# Reshaping an antibody interface against a DUF6922 protein

The starting design was an antibody Fv directed at a bacterial DUF6922 domain-containing protein. Every structure and binding effect described here was computed, not measured.

Target sequence: MKSKIPENIAPCFWSYNIEDIDLKKDKEMVITRILNYGSPERIKWLYSVYAEDDVKDVVLNPGRGKWFKKVLNFWETMLKIEIPKSKKEKAIFRLDPF

Starting Fv: VH: EVQLVESGGGLVKPGGSLKLSCTASGFTLSDYPMSWVRQTPEKRLEWVAFINMGFDLTYYPDTVKGRFTISRDNAENTLYLQMSSLKSEDTAIYYCARYSPNFGLYWGLGTTLTVSS VL: DIQMTQSPSSLSASLGGRVTITCKASQDIDNELAWYQHKPGKGPRLLIHYSSKLQPGIPSRFSGSGSGRDYSFSISNLEPEDVATYYCLQVDPILSFGAGTKLELK

Heavy- and light-chain residues carry the prefixes H: and L:, and target residues have none. Numbering runs sequentially along each chain.

CDR-H3 lay along the target stretch from A10 to I18, with H:Y99 and the CDR-H1 residue H:P33 against W14. CDR-H2 covered a largely aromatic surface comprising Y37, F68, V71 and F74, while CDR-L3 reached Y37, F68, F93 and L95. Each variant was built on and compared with the baseline, meaning the best design up to that point.

## CDR-H3 and the W14 loop

The first variant combined H:N102Q and H:F103G. H:N102 had hydrogen-bonded to the backbones of Y16 and I18, while H:F103 had no stable contact. Predicted affinity stood level with the baseline's. Both new residues only grazed the target, so those hydrogen bonds appeared dispensable here, as did the phenyl ring.

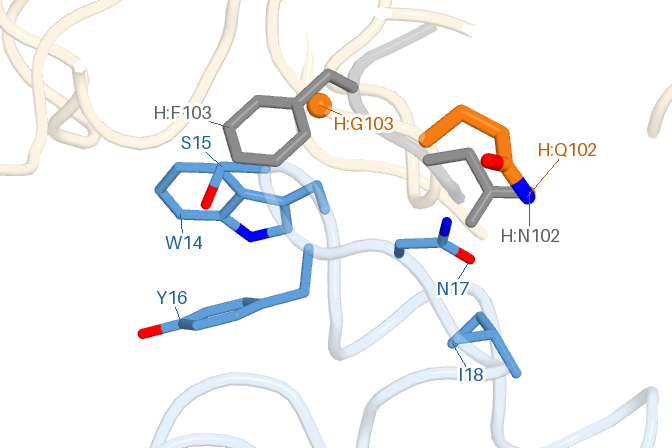
H:N102Q and H:F103G beside target W14 to I18, with old side chains gray, new ones orange and target residues blue. Throughout, dashed lines are the polar contacts of just the one model drawn; a bond that most other predictions lack is treated as absent in the text.

H:P101L and H:N102G replaced the proline resting against A10 and I18 and its hydrogen-bonding neighbor. The result was likely a poorer binder than the baseline. Its placement was too uncertain to assign contacts. Proline restricts the backbone and glycine frees it, so the pair may have loosened the loop.

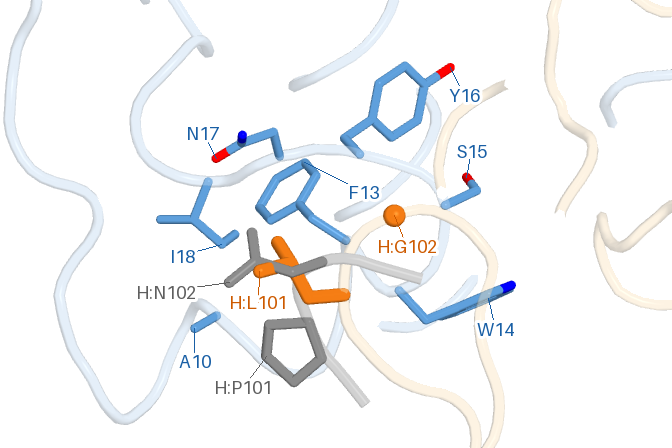
H:P101L and H:N102G near target A10, Y16 and I18, with the variant laid onto the earlier design's pose.

H:S100I and H:F103L changed a serine that brushed W14 and the noncontacting phenylalanine. This sequence was predicted to bind more loosely, and no reliable pose emerged. Since glycine had been tolerated at H:103, the branched isoleucine was the likelier burden.

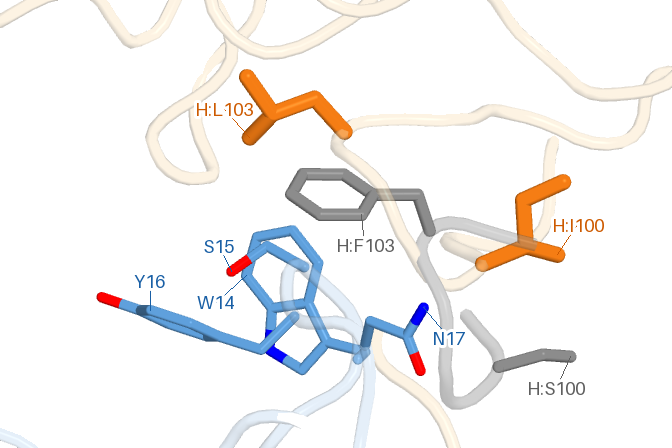
H:S100I and H:F103L beside target W14 to N17.

H:P101W and H:N102F put aromatic rings at the loop positions touching A10, Y16 and I18. Computed affinity fell far below that of the baseline. The binding geometry was unresolved, but two large rings may have been more than this part of the interface could accommodate.

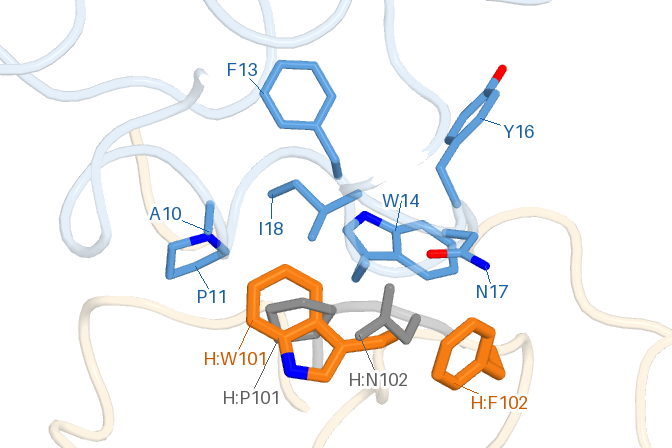
H:P101W and H:N102F near target A10, W14, Y16 and I18.

H:N102V removed the amide beside Y16 and I18, while L:K53R changed a CDR-L2 lysine without a steady partner. The model indicated a poorer binder, with no trustworthy placement. Glutamine's earlier acceptance suggested that H:102 preferred a polar side chain, although the arginine's effect could not be separated.

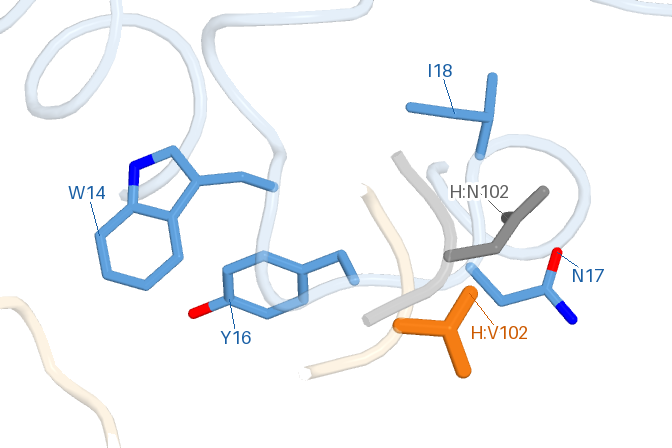
H:N102V near target W14, Y16, N17 and I18.

## Around the aromatic surface

H:D31N altered a CDR-H1 residue whose backbone hydrogen-bonded to R42, and H:L57W enlarged a CDR-H2 leucine lying against F68. Predicted binding was about as tight as before. The asparagine kept the bond, which did not need an acidic side chain. The tryptophan met V71 and F74 instead of F68, and H:Y59 lost L95, so the gains and losses may have canceled.

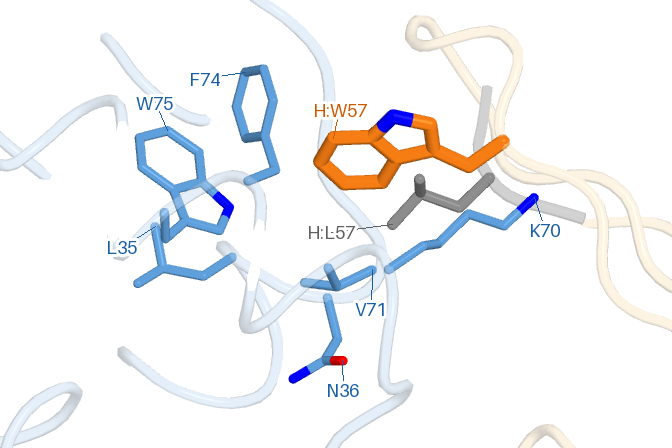
H:L57W near target K70, V71 and F74, with the old binder laid onto the new pose.

Back in CDR-H3, H:S100A and H:F103R changed the serine skimming W14 and the unengaged phenylalanine. Modelled affinity remained level with the baseline's. Alanine still skimmed W14, and arginine found no lasting partner. This supported the idea that H:100 needed to be small while H:103 was permissive.

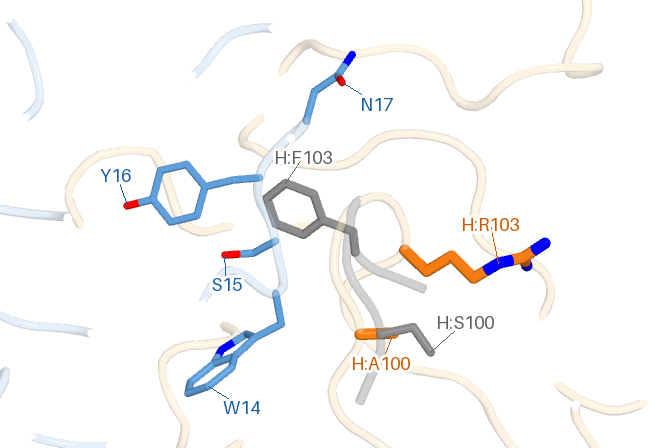
H:S100A and H:F103R beside target W14 to N17.

In CDR-L3, L:D92E lengthened an aspartate salt-bridged to R33, and L:P93M replaced a proline nestled against Y37, F68 and F93. The variant was likely on par with the baseline. Glutamate gave up the salt bridge but bonded to W14 through its backbone. Methionine kept F68 and F93 and exchanged Y37 for K66, apparently an adequate hydrophobic substitute.

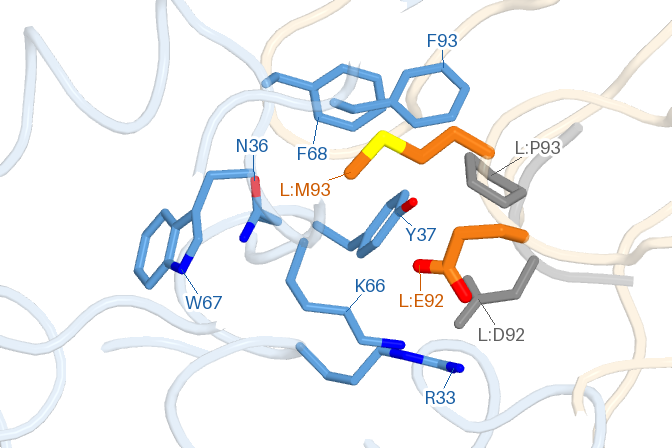
L:D92E and L:P93M near target R33, Y37, K66, F68 and F93.

H:F55L and H:Y59R removed CDR-H2 rings, the first contacting V71 and F74 and the second F68 and L95. The sequence was expected to bind more loosely. It could not be placed with confidence, but a smaller side chain and a charged one plausibly covered this hydrophobic surface less well.

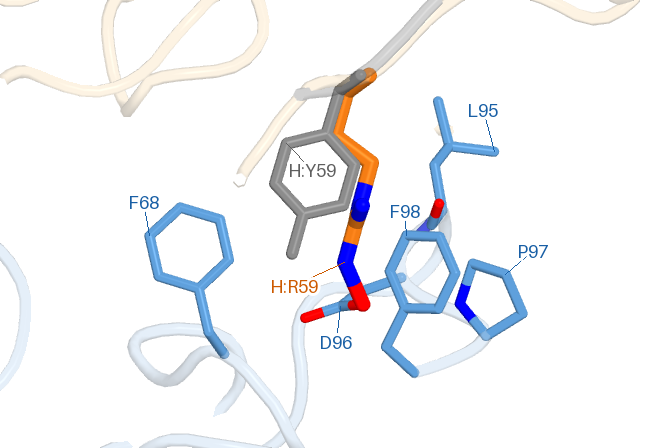
H:Y59R near target F68, L95 and D96.

L:D92S removed the charge paired with R33, and L:I94F enlarged an isoleucine that touched only L95. Predicted affinity rose far above that of the baseline, and both mutations were carried forward.

The serine only brushed W14, whereas the phenylalanine engaged F68, F93 and L95. Elsewhere, H:P33 gained Y37, H:L57 gained K70 and H:P101 gained W14, although H:Y59 lost L95. A ring joining the target's hydrophobic cluster was the most plausible explanation, but neither mutation was tested alone.

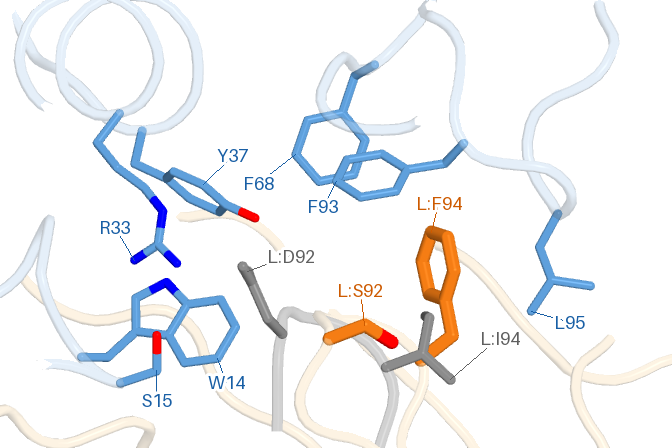
L:I94F and L:D92S near target W14, R33, F68, F93 and L95.

## The heavy chain around P11 and W14

H:P33H and H:P101M replaced two prolines. In the new baseline, the first touched W14 and Y37, and the second A10, P11, W14 and I18. The model pointed to a far poorer binder. Histidine retained its partners, but methionine kept only A10. H:N52 lost Y37 and its hydrogen bond to the N36 backbone, and new H:F103 contacts with W14 and S15 did not compensate. The compact prolines may have let neighboring loops settle closely.

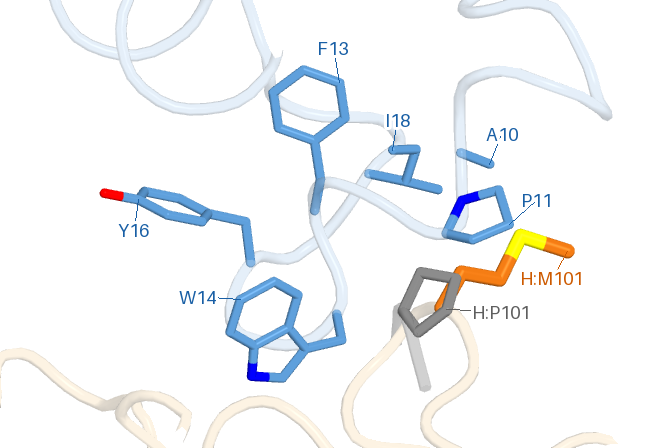
H:P101M near target A10, P11, W14 and I18.

H:M53L changed a CDR-H2 methionine lying against C12 and Y37, while H:P101H replaced the same CDR-H3 proline. Binding was computed to be looser. Leucine traded C12 for G38, and histidine made only glancing contact with F13, W14 and Y16. Although H:N102 picked up N17, the proline's snug fit was gone, a likely cost.

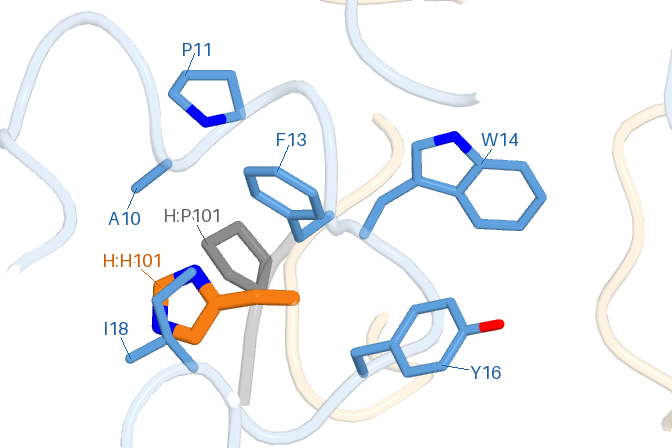
H:P101H near target P11, F13, W14 and Y16.

## The light-chain edge and the R94 to D96 loop

L:Q27R replaced a CDR-L1 glutamine hydrogen-bonded to R94, and L:S92H enlarged the serine grazing W14. Predicted affinity matched that of the baseline. Arginine lay against R94, bringing like charges together, while histidine reached F93. The added contact may have offset the repulsion.

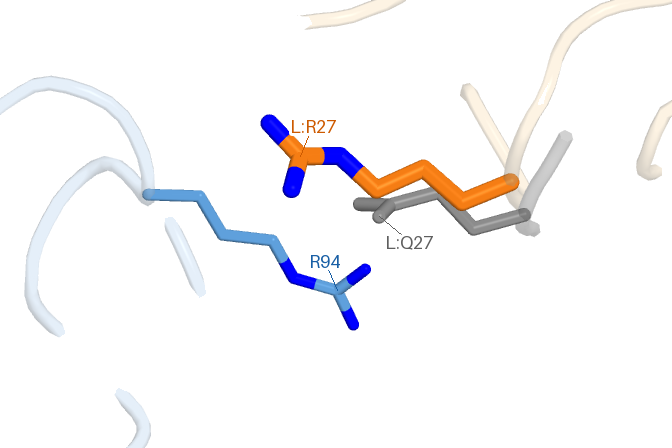
L:Q27R beside target R94.

H:Y32M replaced a CDR-H1 tyrosine touching P11. It came with H:Y59R, at a tyrosine that now contacted F68 and hydrogen-bonded to D96. This was likely a far poorer binder. Methionine kept P11, and arginine formed a salt bridge with D96 but left F68. L:Y50 gained Y16, yet H:P33 lost Y37, H:M53 lost C12 and H:P101 lost W14. Both variants containing H:Y59R had scored a predicted loss, suggesting that the ring mattered more than a charge pair.

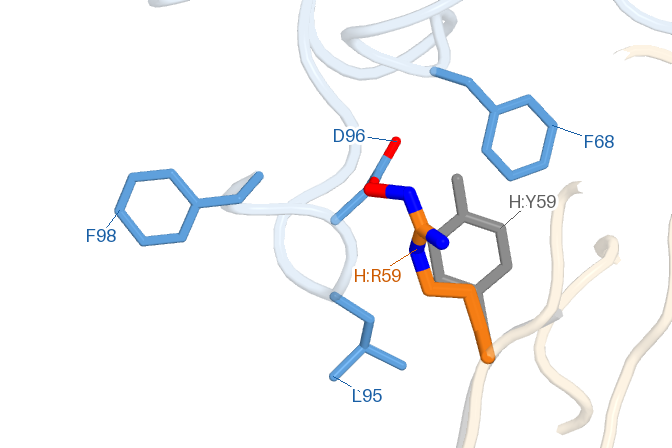
H:Y59R near target F68, L95, D96 and F98.

L:I29E in CDR-L1 and L:S96L in CDR-L3 changed residues with no consistent target contact. The sequence was predicted to bind more tightly and became the baseline.

Glutamate only just reached R94, and leucine still had no steady partner. New contacts appeared elsewhere: H:S100 formed a backbone hydrogen bond with S15, L:I2 met R94, and L:Y50 met Y16. The mutated residues' own contacts did not explain the gain, which may have come from repositioned loops or a favorable charge near R94.

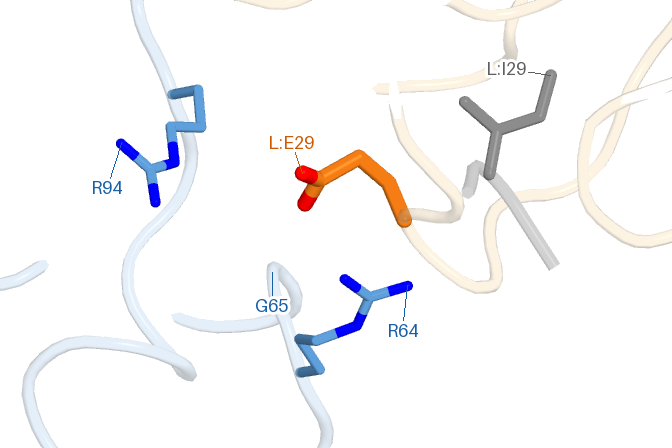
L:I29E near target R64, G65 and R94, with the old binder laid onto the new pose.

## The flanks of W14

H:P33H changed the proline against W14 and Y37, and L:V91E put an acid in place of a CDR-L3 valine that also contacted W14. Modelled affinity stood far below the baseline's. Histidine kept only Y37, and glutamate merely grazed W14 and S15. L:Q55 gained a hydrogen bond to N17, but H:F55 lost F74, and H:N52 again lost N36 and Y37. That repeated loss suggested the histidine disturbed CDR-H2.

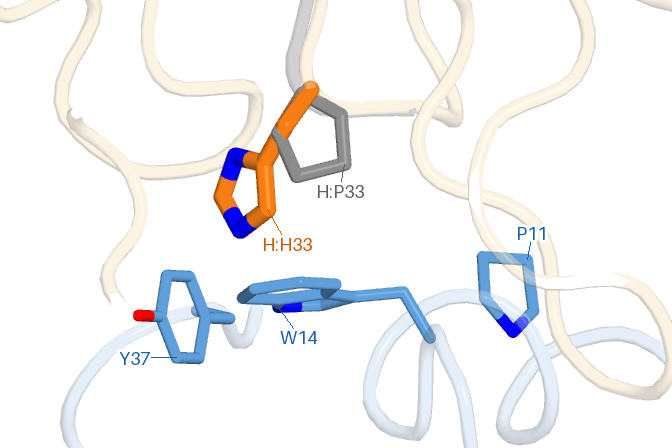
H:P33H near target P11, W14 and Y37.

H:D31Y replaced an aspartate by then only lightly touching P11 and R42, while L:V91E again changed the valine against W14. This variant was likely on par with the baseline. Tyrosine bonded to R42 through its backbone, and glutamate again grazed W14 and S15. Contacts with F98, L95 and the S15 backbone appeared, while H:L57, H:S100 and L:Y50 lost F68, S15 and Y16, respectively. Tolerance of the glutamate here made H:P33H the likelier cause of the preceding drop.

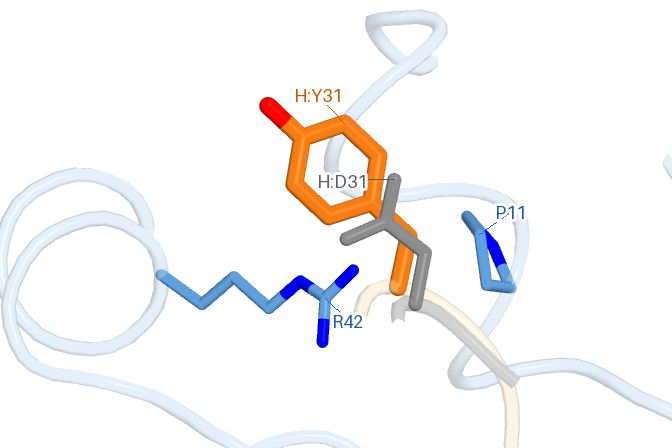
H:D31Y near target P11 and R42.

## The interface as a whole

The best design carried L:I29E, L:D92S, L:I94F and L:S96L, with the heavy chain unchanged. It had a confidently modelled interface and was predicted to bind far more tightly than the start.

Final Fv: VH: EVQLVESGGGLVKPGGSLKLSCTASGFTLSDYPMSWVRQTPEKRLEWVAFINMGFDLTYYPDTVKGRFTISRDNAENTLYLQMSSLKSEDTAIYYCARYSPNFGLYWGLGTTLTVSS VL: DIQMTQSPSSLSASLGGRVTITCKASQDEDNELAWYQHKPGKGPRLLIHYSSKLQPGIPSRFSGSGSGRDYSFSISNLEPEDVATYYCLQVSPFLLFGAGTKLELK

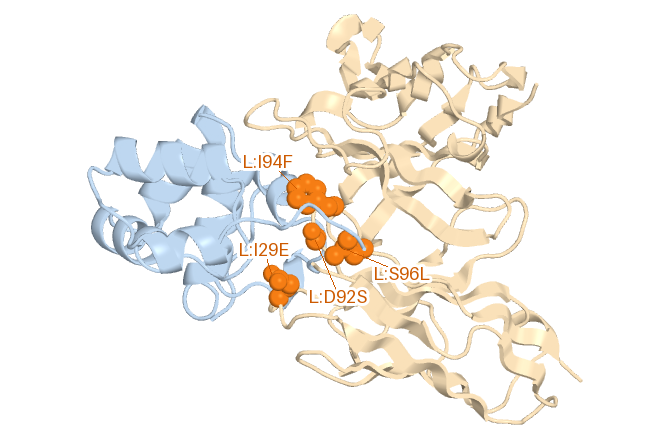
The final complex, with the target pale blue, the binder pale orange and side chains that differ from the start as orange spheres.

The predictions favored close hydrophobic coverage of two target regions. Against the cluster of F68, F93 and L95, they preferred phenylalanine at L:94, supported by tyrosine at H:59 and a nonpolar residue at L:93, with H:F55 covering nearby V71 and F74. Around P11, W14 and Y37, they favored prolines at H:33 and H:101, with H:Y32, H:N52, H:M53 and H:Y99 retained. A small residue at H:100 and an amide at H:102 suited the S15 to I18 stretch. L:E29 and L:L96 were favored as a pair, for uncertain reasons.

H:31, H:103 and L:92 accepted varied side chains, and the R33 salt bridge was dispensable. Because mutations came in pairs, the individual preferences remain inferences. The predictions argued against replacing the two heavy-chain prolines, crowding H:100 to H:102 with bulky groups, or trading the H:59 ring for a positive charge.